Biochemist: The site on our target, a maleylpyruvate isomerase N-terminal domain-containing protein from an Anaerolineae bacterium, mixes aromatic and aliphatic side chains with acids and arginines. How does a 64-residue minibinder cover the greasy parts without stranding the charges?

Target: MHASDVLMYGHFTFMRTLDLVPADQRTTSGAVGYWSVKDLVAHLASFELVLVEVLQDVVTPCPTPLRDALKADGQAFNDHQVDELRNGWTYERCLEEYLAAHEQVRGLVSDLPAGLLQRTGAIPWYGAQYDLEDLIAYQYYGHKREHSGQVQTFRDRFR

Starting binder: MEEFIETIDILVDIVVRHGPDHPELVDELLELYFRIKPLGAGANAEEVKEELEDLVERVERILQ

Co-folded model of the target and the binder:
């Protein structure tokens, strides 16, 4: 699987969906539960940073505090990253963080040693049967597709 | 098997480079990829070939 293409397409579909939202509605509550479109961008920025840690650690073992917190805390991780750490951030600041983290992810994927994407057991915290291709396809393509649909449904309320 | 995977990768690249308007094609290409991946040599080559030929035609239509 060309992981860079899959990452790019998840990114493209999300970014195109963001372009549909009027600037004055980007912080309006209700895109997903209480979360605004800005909150979704903050949420996805935090997930890109988790993937940065995961990609660095599989190449050269290193601390993964965000990945550890995500595994330990589940939805509480999401709430902390969005509602506490990025509370009061502008849409533009969240988007800048997301874009920078996404570029870092793409660079790290481009530099992965051959065959590492298909190494079963490289990410045992995600499941012993899964590899980086599974993680990228489900959590970095499928997850962005899901949120893109939610943003589009939210956008349709203003027609 | 490797030929099917190479074809899937080429088709995904084409759709990605065309733009963001065909996510259903990428969804189906990835579904086929993950179905073939664990089977290795055991995949039913005729069924895979038929599905892949359908996807080739659908991707070709977006290039028109």
């Amino acid at each position: 699987m060309h992981a860079s293409d899959v990452l790019m397409y998840g990114h493209f579909t999300f970014m195109r969906t963001l372009d549909l939202v009027p600037a004055d509605q980007r912080t309006t509550s209700g895109a997903v539960g209480y979360w605004s479109v800005k909150d979704l961008v903050a949420h996805l920025a935090s997930f890109e940073l988790v993937l940065v840690e995961v990609l660095q650690d599989v190449v050269t073992p290193c601390p993964t505090p965000l990945r550890d917190a995500l595994k330990a805390d589940g939805q509480a991780f999401n709430d902390h990253q969005v509602d506490e750490l990025r509370n009061g951030w502008t849409y533009e600041r969240c988007l800048e963080e997301y874009l920078a983290a996404h570029e870092q992810v793409r660079g790290l994927v481009s530099d992965l040693p051959a065959g590492l994407l298909q190494r079963t057991g490289a990410i045992p915290w995600y499941g012993a049967q899964y590899d980086l291709e599974d993680l990228i396809a489900y959590q970095y393509y499928g997850h962005k597709r899901e949120h893109s649909g939610q943003v589009q449904t939210f956008r349709d309320r203003f027609r | 098997m490797e030929e099917f995977i190479e074809t899937i990768d080429i088709l995904v690249d084409i759709v990605v480079r065309h733009g963001p308007d065909h996510p259903e094609l990428v969804d189906e290409l990835l579904e086929l990829y993950f179905r073939i991946k664990p089977l290795g040599a055991g995949a039913n080559a005729e069924e895979v070939k038929e599905e892949l030929e359908d996807l080739v035609e659908r991707v070709e239509r977006i290039l028109q």

Structural biologist: All the structures and outcomes here are computed predictions, with nothing measured. The binder presents two helices and their connecting loop. Helix 1 and the loop meet the target around Y9, while helix 2 runs from target R145 and Y141 to an acidic patch of D131, E133 and D134.

Biochemist: Would P38→H, in binder helix 2, tighten or loosen the grip?

Structural biologist: Tighten it, the predictions say. Proline makes no steady contact, whereas histidine hydrogen-bonds to target D134. Binder K37 also gains a salt bridge to D134, though binder V15 loses its packing on target Y9. A donor probably suits this acidic patch, and removing proline may ease the helix. This becomes the best design so far.

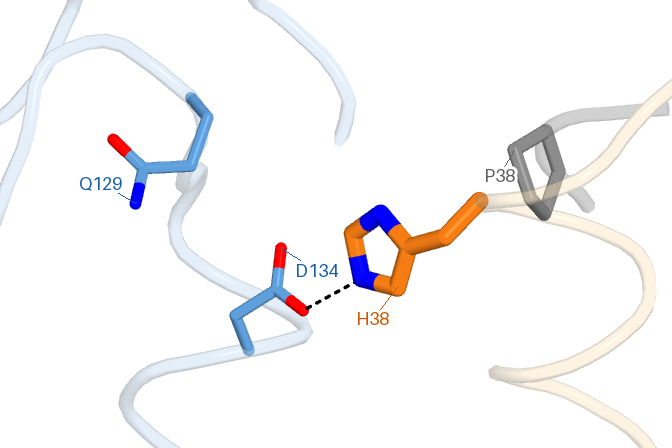
P38→H near target Q129 and D134, with the old side chain gray, the new one orange and target residues blue. The close-ups each come from a single predicted structure, whose polar contacts are dashed; only those that persist from model to model count as bonds in the text.

Biochemist: With H38 kept, does the binder attach better after F34→Q, in the same helix?

Structural biologist: No, it is predicted to attach far less well. Phenylalanine packs against target M1, E133, D134 and A137. Glutamine trades those for packing and a hydrogen bond at target Y138, apparently a poor exchange in this design.

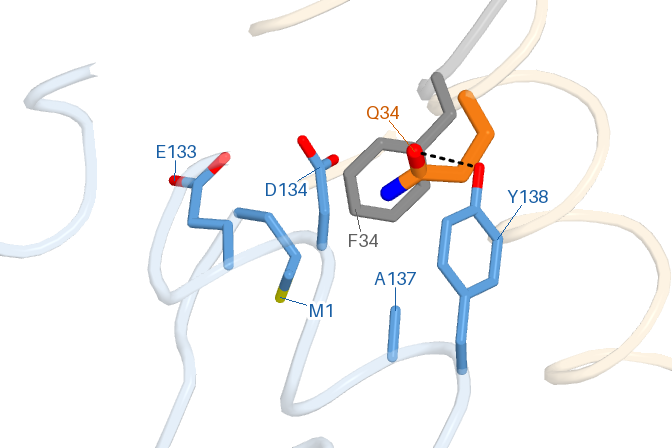
F34→Q with target M1, E133, D134, A137 and Y138.

Biochemist: In which direction does F34→Y push binding?

Structural biologist: Sharply downward, in the model. Tyrosine keeps most of the packing and hydrogen-bonds to the backbone of target E133, but binder Y33 and H38 lose their bonds to target M1 and D134, respectively. Accommodating the hydroxyl may disturb these neighbors.

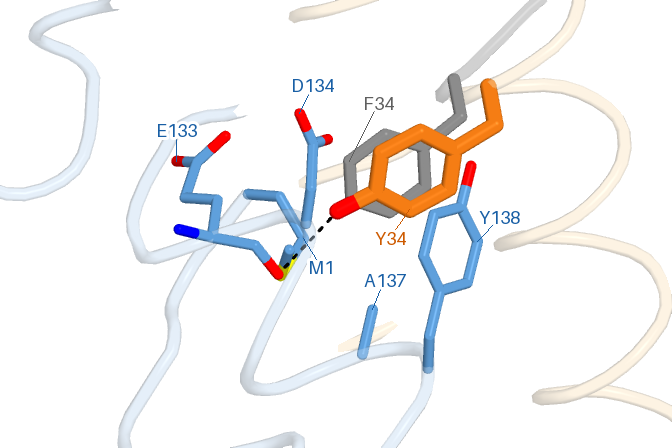
F34→Y with target M1, E133, D134, A137 and Y138.

Biochemist: What would you expect from D9→E, in helix 1?

Structural biologist: Expect weaker binding. Aspartate rests against target M1 and H2. The longer glutamate bonds to the backbone of M1 but leaves H2, and binder F34 loses M1. The extra reach may fit this terminus poorly.

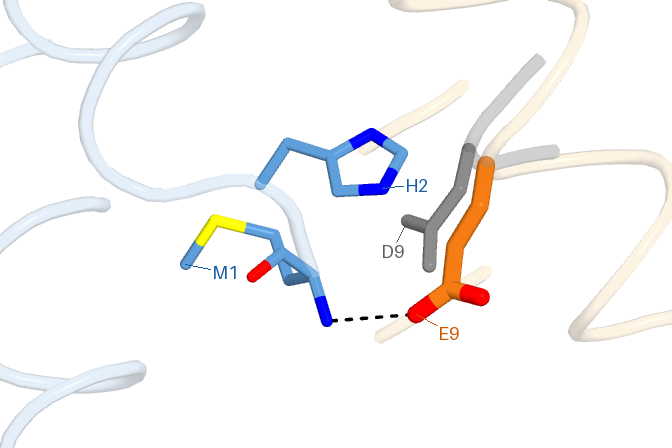
D9→E beside target M1 and H2.

Biochemist: Is L30→R, in helix 2, a help or a hindrance?

Structural biologist: A large predicted hindrance. Leucine sits against target V6 and Y141. Arginine keeps Y141, touches target M1 and bonds to the backbone of A137, but abandons V6. Placing a charge in this greasy spot is probably costly.

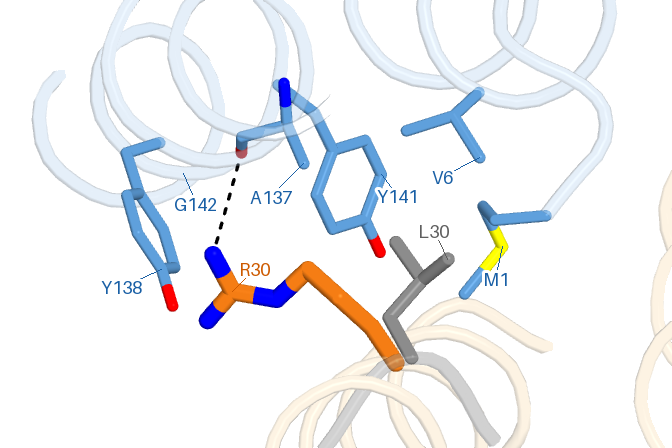
L30→R among target M1, V6, A137, Y141 and G142.

Biochemist: Would V15→M/P23→W, one in each helix, tighten the grip?

Structural biologist: It should loosen it greatly. Methionine, like valine, only grazes target Y9. Tryptophan retains proline's contacts with target Y141 and R145 and adds a backbone hydrogen bond to Y9. These contacts don't explain the drop.

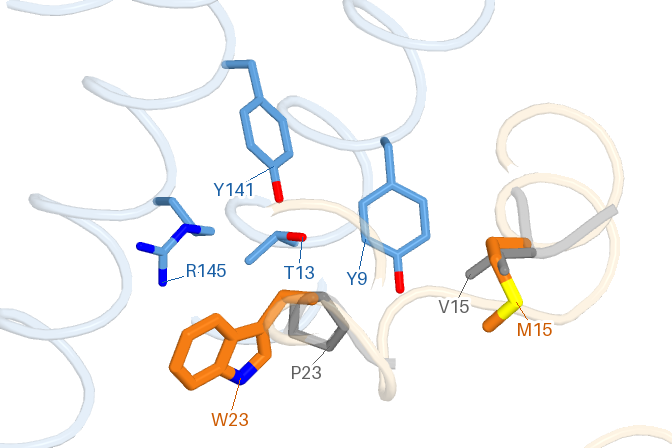
V15→M/P23→W with target Y9, T13, Y141 and R145.

Biochemist: Does the binder attach better with D27→Y/L30→R, both in helix 2?

Structural biologist: No, far less well by prediction, and the model cannot place it reliably. The mutant gives up an aspartate that hydrogen-bonds to target Y141 and pairs with R145. But L30→R is damaging alone, so the tyrosine's share is unknown.

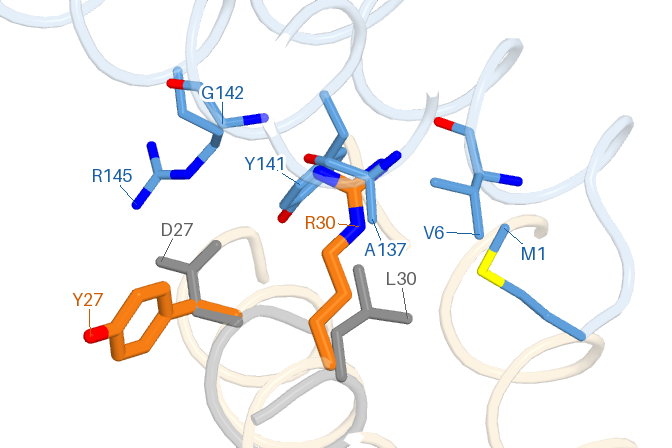
D27→Y/L30→R laid onto the earlier design's pose, near target V6, Y141 and R145.

Biochemist: Which way does K37→H, in helix 2, push binding?

Structural biologist: The prediction falls steeply, leaving no trustworthy bound arrangement. Lysine forms salt bridges with target D131, E133 and D134. Histidine, shorter and mostly neutral, presumably cannot satisfy that cluster.

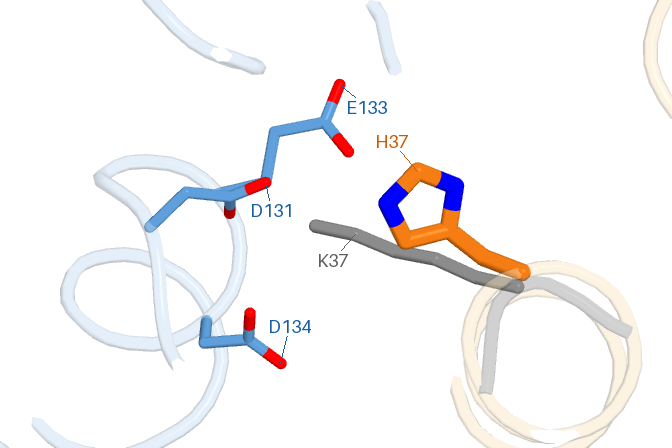
K37→H laid onto the earlier design's pose, beside target D131, E133 and D134.

Biochemist: What do you expect from D9→E/V12→A, in helix 1?

Structural biologist: Much weaker binding, probably. Glutamate adds a bond to the backbone of target M1, and alanine packs against M1 where valine merely brushed target D5. Across the interface, though, binder L30 loses target V6, while binder P23 and Y33 lose hydrogen bonds. Helix 2 may be seated less well.

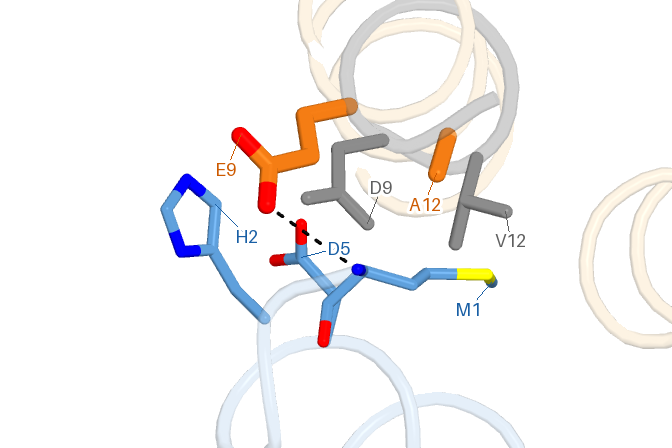
D9→E/V12→A with target M1, H2 and D5.

Biochemist: Your verdict on D9→N?

Structural biologist: Neither help nor hindrance, as computed. Asparagine keeps target H2 and lets go of M1, while binder D13 gains a hydrogen bond to H2. Position 9 seems not to need a charge. The best design so far still carries only P38→H.

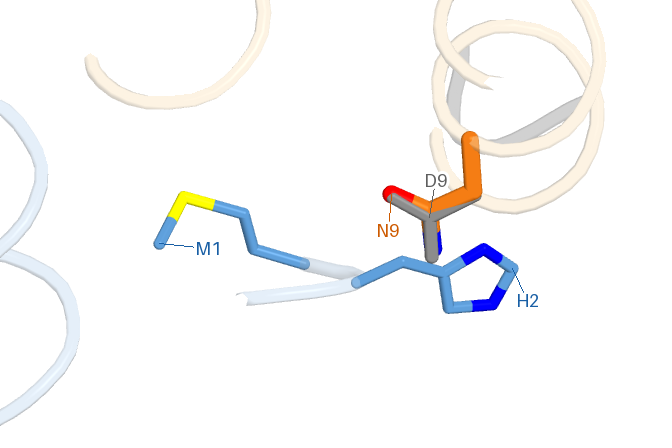
D9→N beside target M1 and H2.

Biochemist: Would D9→E/L30→W tighten or loosen the grip?

Structural biologist: Loosen it considerably, the model suggests. Glutamate touches the same residues as aspartate. Tryptophan keeps target V6 and reaches M1 and A137, but loses Y141. It may be too bulky, although D9→E is also unfavorable alone.

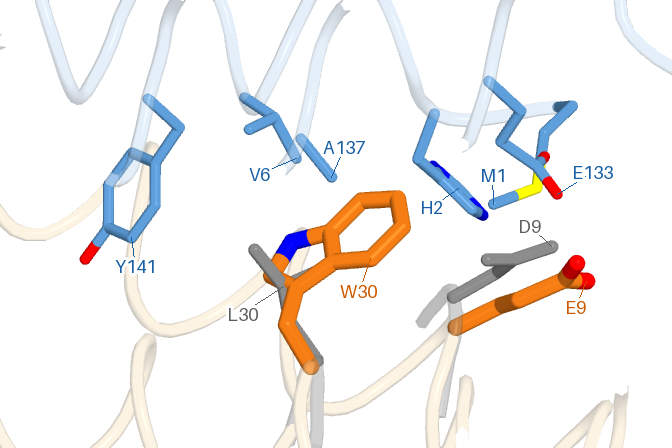
D9→E/L30→W with target M1, H2, V6, A137 and Y141.

Biochemist: Does attachment improve with V16→P/D21→A, in helix 1 and the loop?

Structural biologist: No, it is predicted to be far poorer, with no dependable placement. Valine lies against target D5 and Y9, and aspartate pairs with target R16. Proline could distort the helix and alanine cannot form that salt bridge, so either could be responsible.

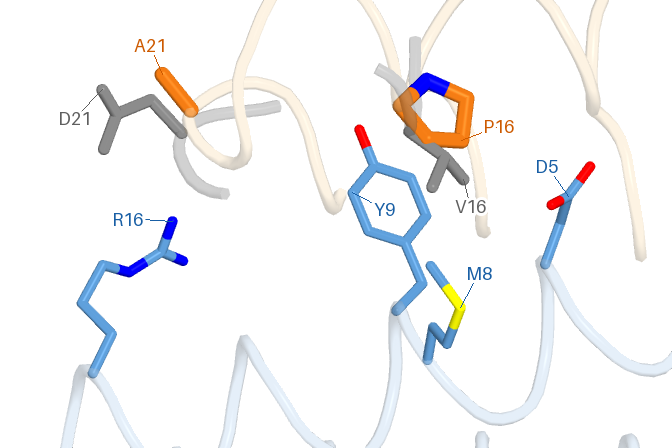
V16→P/D21→A with target D5, M8, Y9 and R16.

Biochemist: Where does V12→G/V26→F, one in each helix, push binding?

Structural biologist: Upward, in the prediction. V26 touches target Y9 and Y141, and phenylalanine extends that to M1, D5 and V6. Position 12 has only glancing contact before and after. Binder I8, D9 and V15 gain contacts, while P23 and Y33 each lose a hydrogen bond. The ring plausibly fills a hollow, perhaps with glycine making room, but neither mutation is tested alone. Both join H38 in the best design so far.

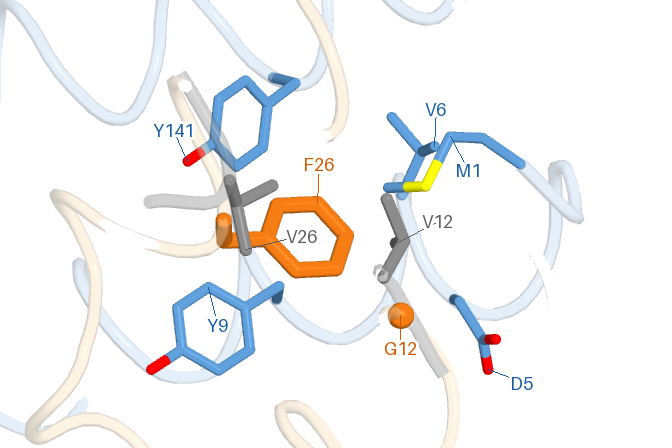
V12→G/V26→F with target M1, D5, V6, Y9 and Y141.

Biochemist: On that background, what would you expect from H22→F/Y33→R, in the loop and helix 2?

Structural biologist: Expect weaker binding. Position 22 keeps its backbone bond to target Y9. Arginine still touches target M1 and replaces tyrosine's packing and hydrogen bond at E133 with a salt bridge. Binder I8 loses M1, so the ring may have helped organize that corner.

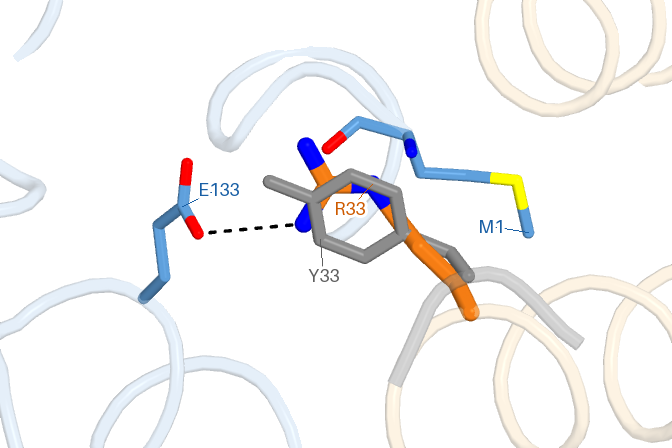
Y33→R with target M1 and E133.

Biochemist: Is D9→N/P20→I, in helix 1 and the loop, a help or a hindrance?

Structural biologist: Neither, by prediction. Asparagine preserves aspartate's contacts with target M1 and H2. Isoleucine gives up proline's packing on target F12 and R16, but its backbone bonds to target Y9 as binder G19 lets go, which may compensate.

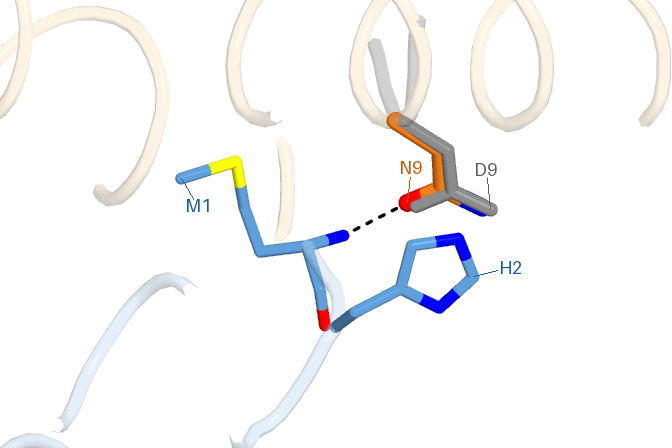
D9→N with target M1 and H2.

Biochemist: Would P23→E/D27→L, in helix 2, tighten the grip?

Structural biologist: It likely stays the same. Leucine still packs on target Y141 but loses the hydrogen bond to it and the salt bridge to R145. Glutamate takes over that bridge, where proline only packed, and also contacts target Y9 and T13. Relocating the acid seems to be tolerated.

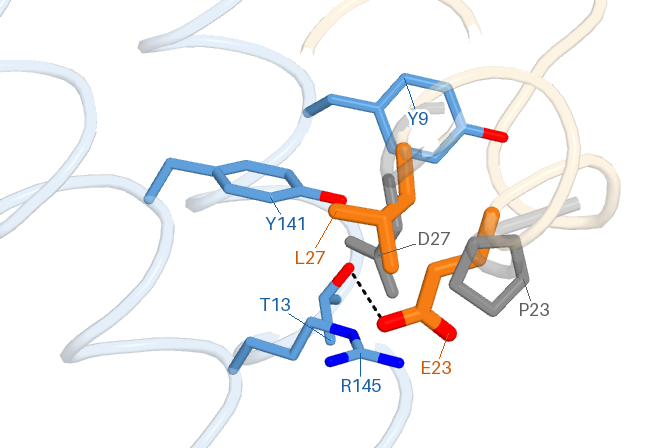
P23→E/D27→L with target Y9, T13, Y141 and R145.

Biochemist: Does the binder attach better with F34→Q, now that G12 and F26 are present?

Structural biologist: No, about as before in the model. Glutamine again exchanges the ring's packing for a hydrogen bond to target Y138, while binder L30 picks up target A137 and K37 pairs with D134. This mutation was very costly earlier. Perhaps F34 matters less now that it no longer touches target M1 and F26 does.

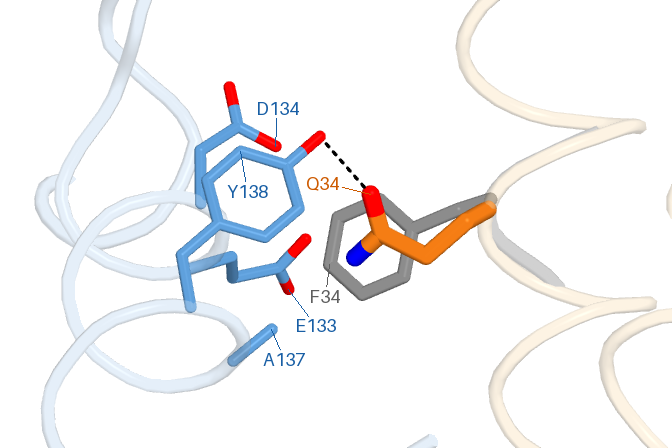
F34→Q with target E133, D134, A137 and Y138.

Biochemist: In which direction does G19→A/H22→F, in the loop, push binding?

Structural biologist: Nowhere; the prediction stays put. Both positions still hydrogen-bond to target Y9 through their backbones, which probably explains the tolerance. It also points to Y33→R as the likelier cause of the drop with H22→F/Y33→R.

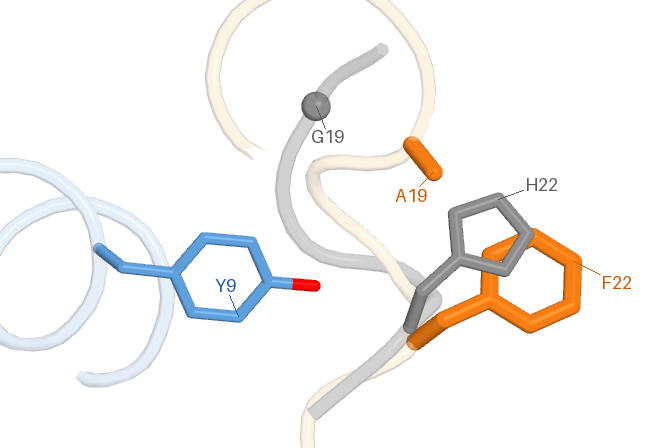
G19→A/H22→F beside target Y9, with the old binder laid onto the new pose.

Biochemist: What would you expect from D13→E/P20→Y, in helix 1 and the loop?

Structural biologist: Weaker binding, likely. Glutamate escapes aspartate's awkward closeness to target D5 but finds no steady partner. Tyrosine keeps target F12 and swaps R16 for M8 and Y9, while binder V16 loses M8 and G19 loses its bond to Y9. The ring may crowd its neighbors, though the two mutations can't be separated.

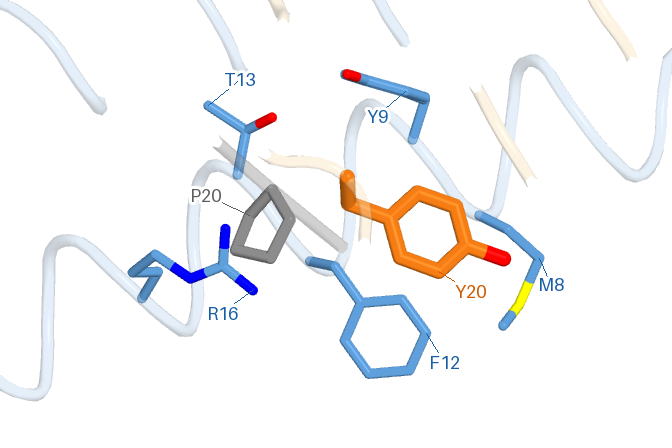
P20→Y with target M8, Y9, F12, T13 and R16.

Biochemist: Which design comes out best overall?

Structural biologist: The one carrying V12→G/V26→F/P38→H. It is predicted to bind far better than the start, with a confidently modelled interface.

Final binder: MEEFIETIDILGDIVVRHGPDHPELFDELLELYFRIKHLGAGANAEEVKEELEDLVERVERILQ

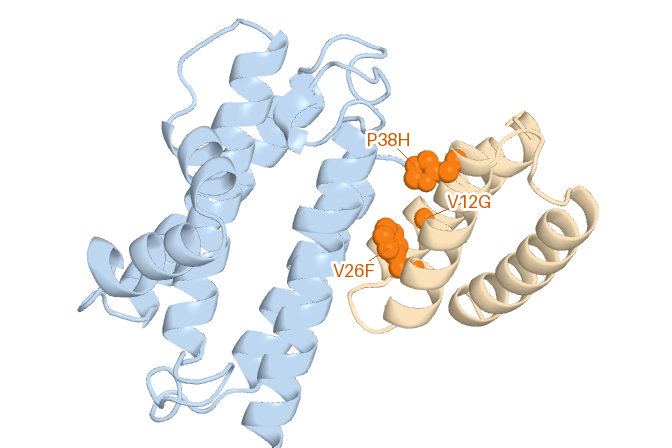
The final complex, with the target pale blue, the binder pale orange and side chains that differ from the start as orange spheres.

Biochemist: So what does this target want from a binder?

Structural biologist: The predictions favor a hydrophobic center, with binder F26, accompanied by G12, and L30 covering target M1, V6 and Y141, and with F26 and V16 against target Y9. At the acidic patch they favor lysine at 37, a hydrogen-bond donor such as H38, and probably tyrosine at 33. An acid at 27, or alternatively 23, pairs with target R145, and D21 pairs with target R16. Position 9 suits a short polar residue, while loop positions 19 and 22 work through their backbones and tolerate the changes tried.

They disfavor arginine at 30, histidine at 37, glutamate at 9 and tyrosine at 34. Tryptophan at 23 or 30 and proline at 16 are suspect, though seen only in pairs. Phenylalanine remains the safer choice at 34, since glutamine is tolerated only with G12 and F26 in place.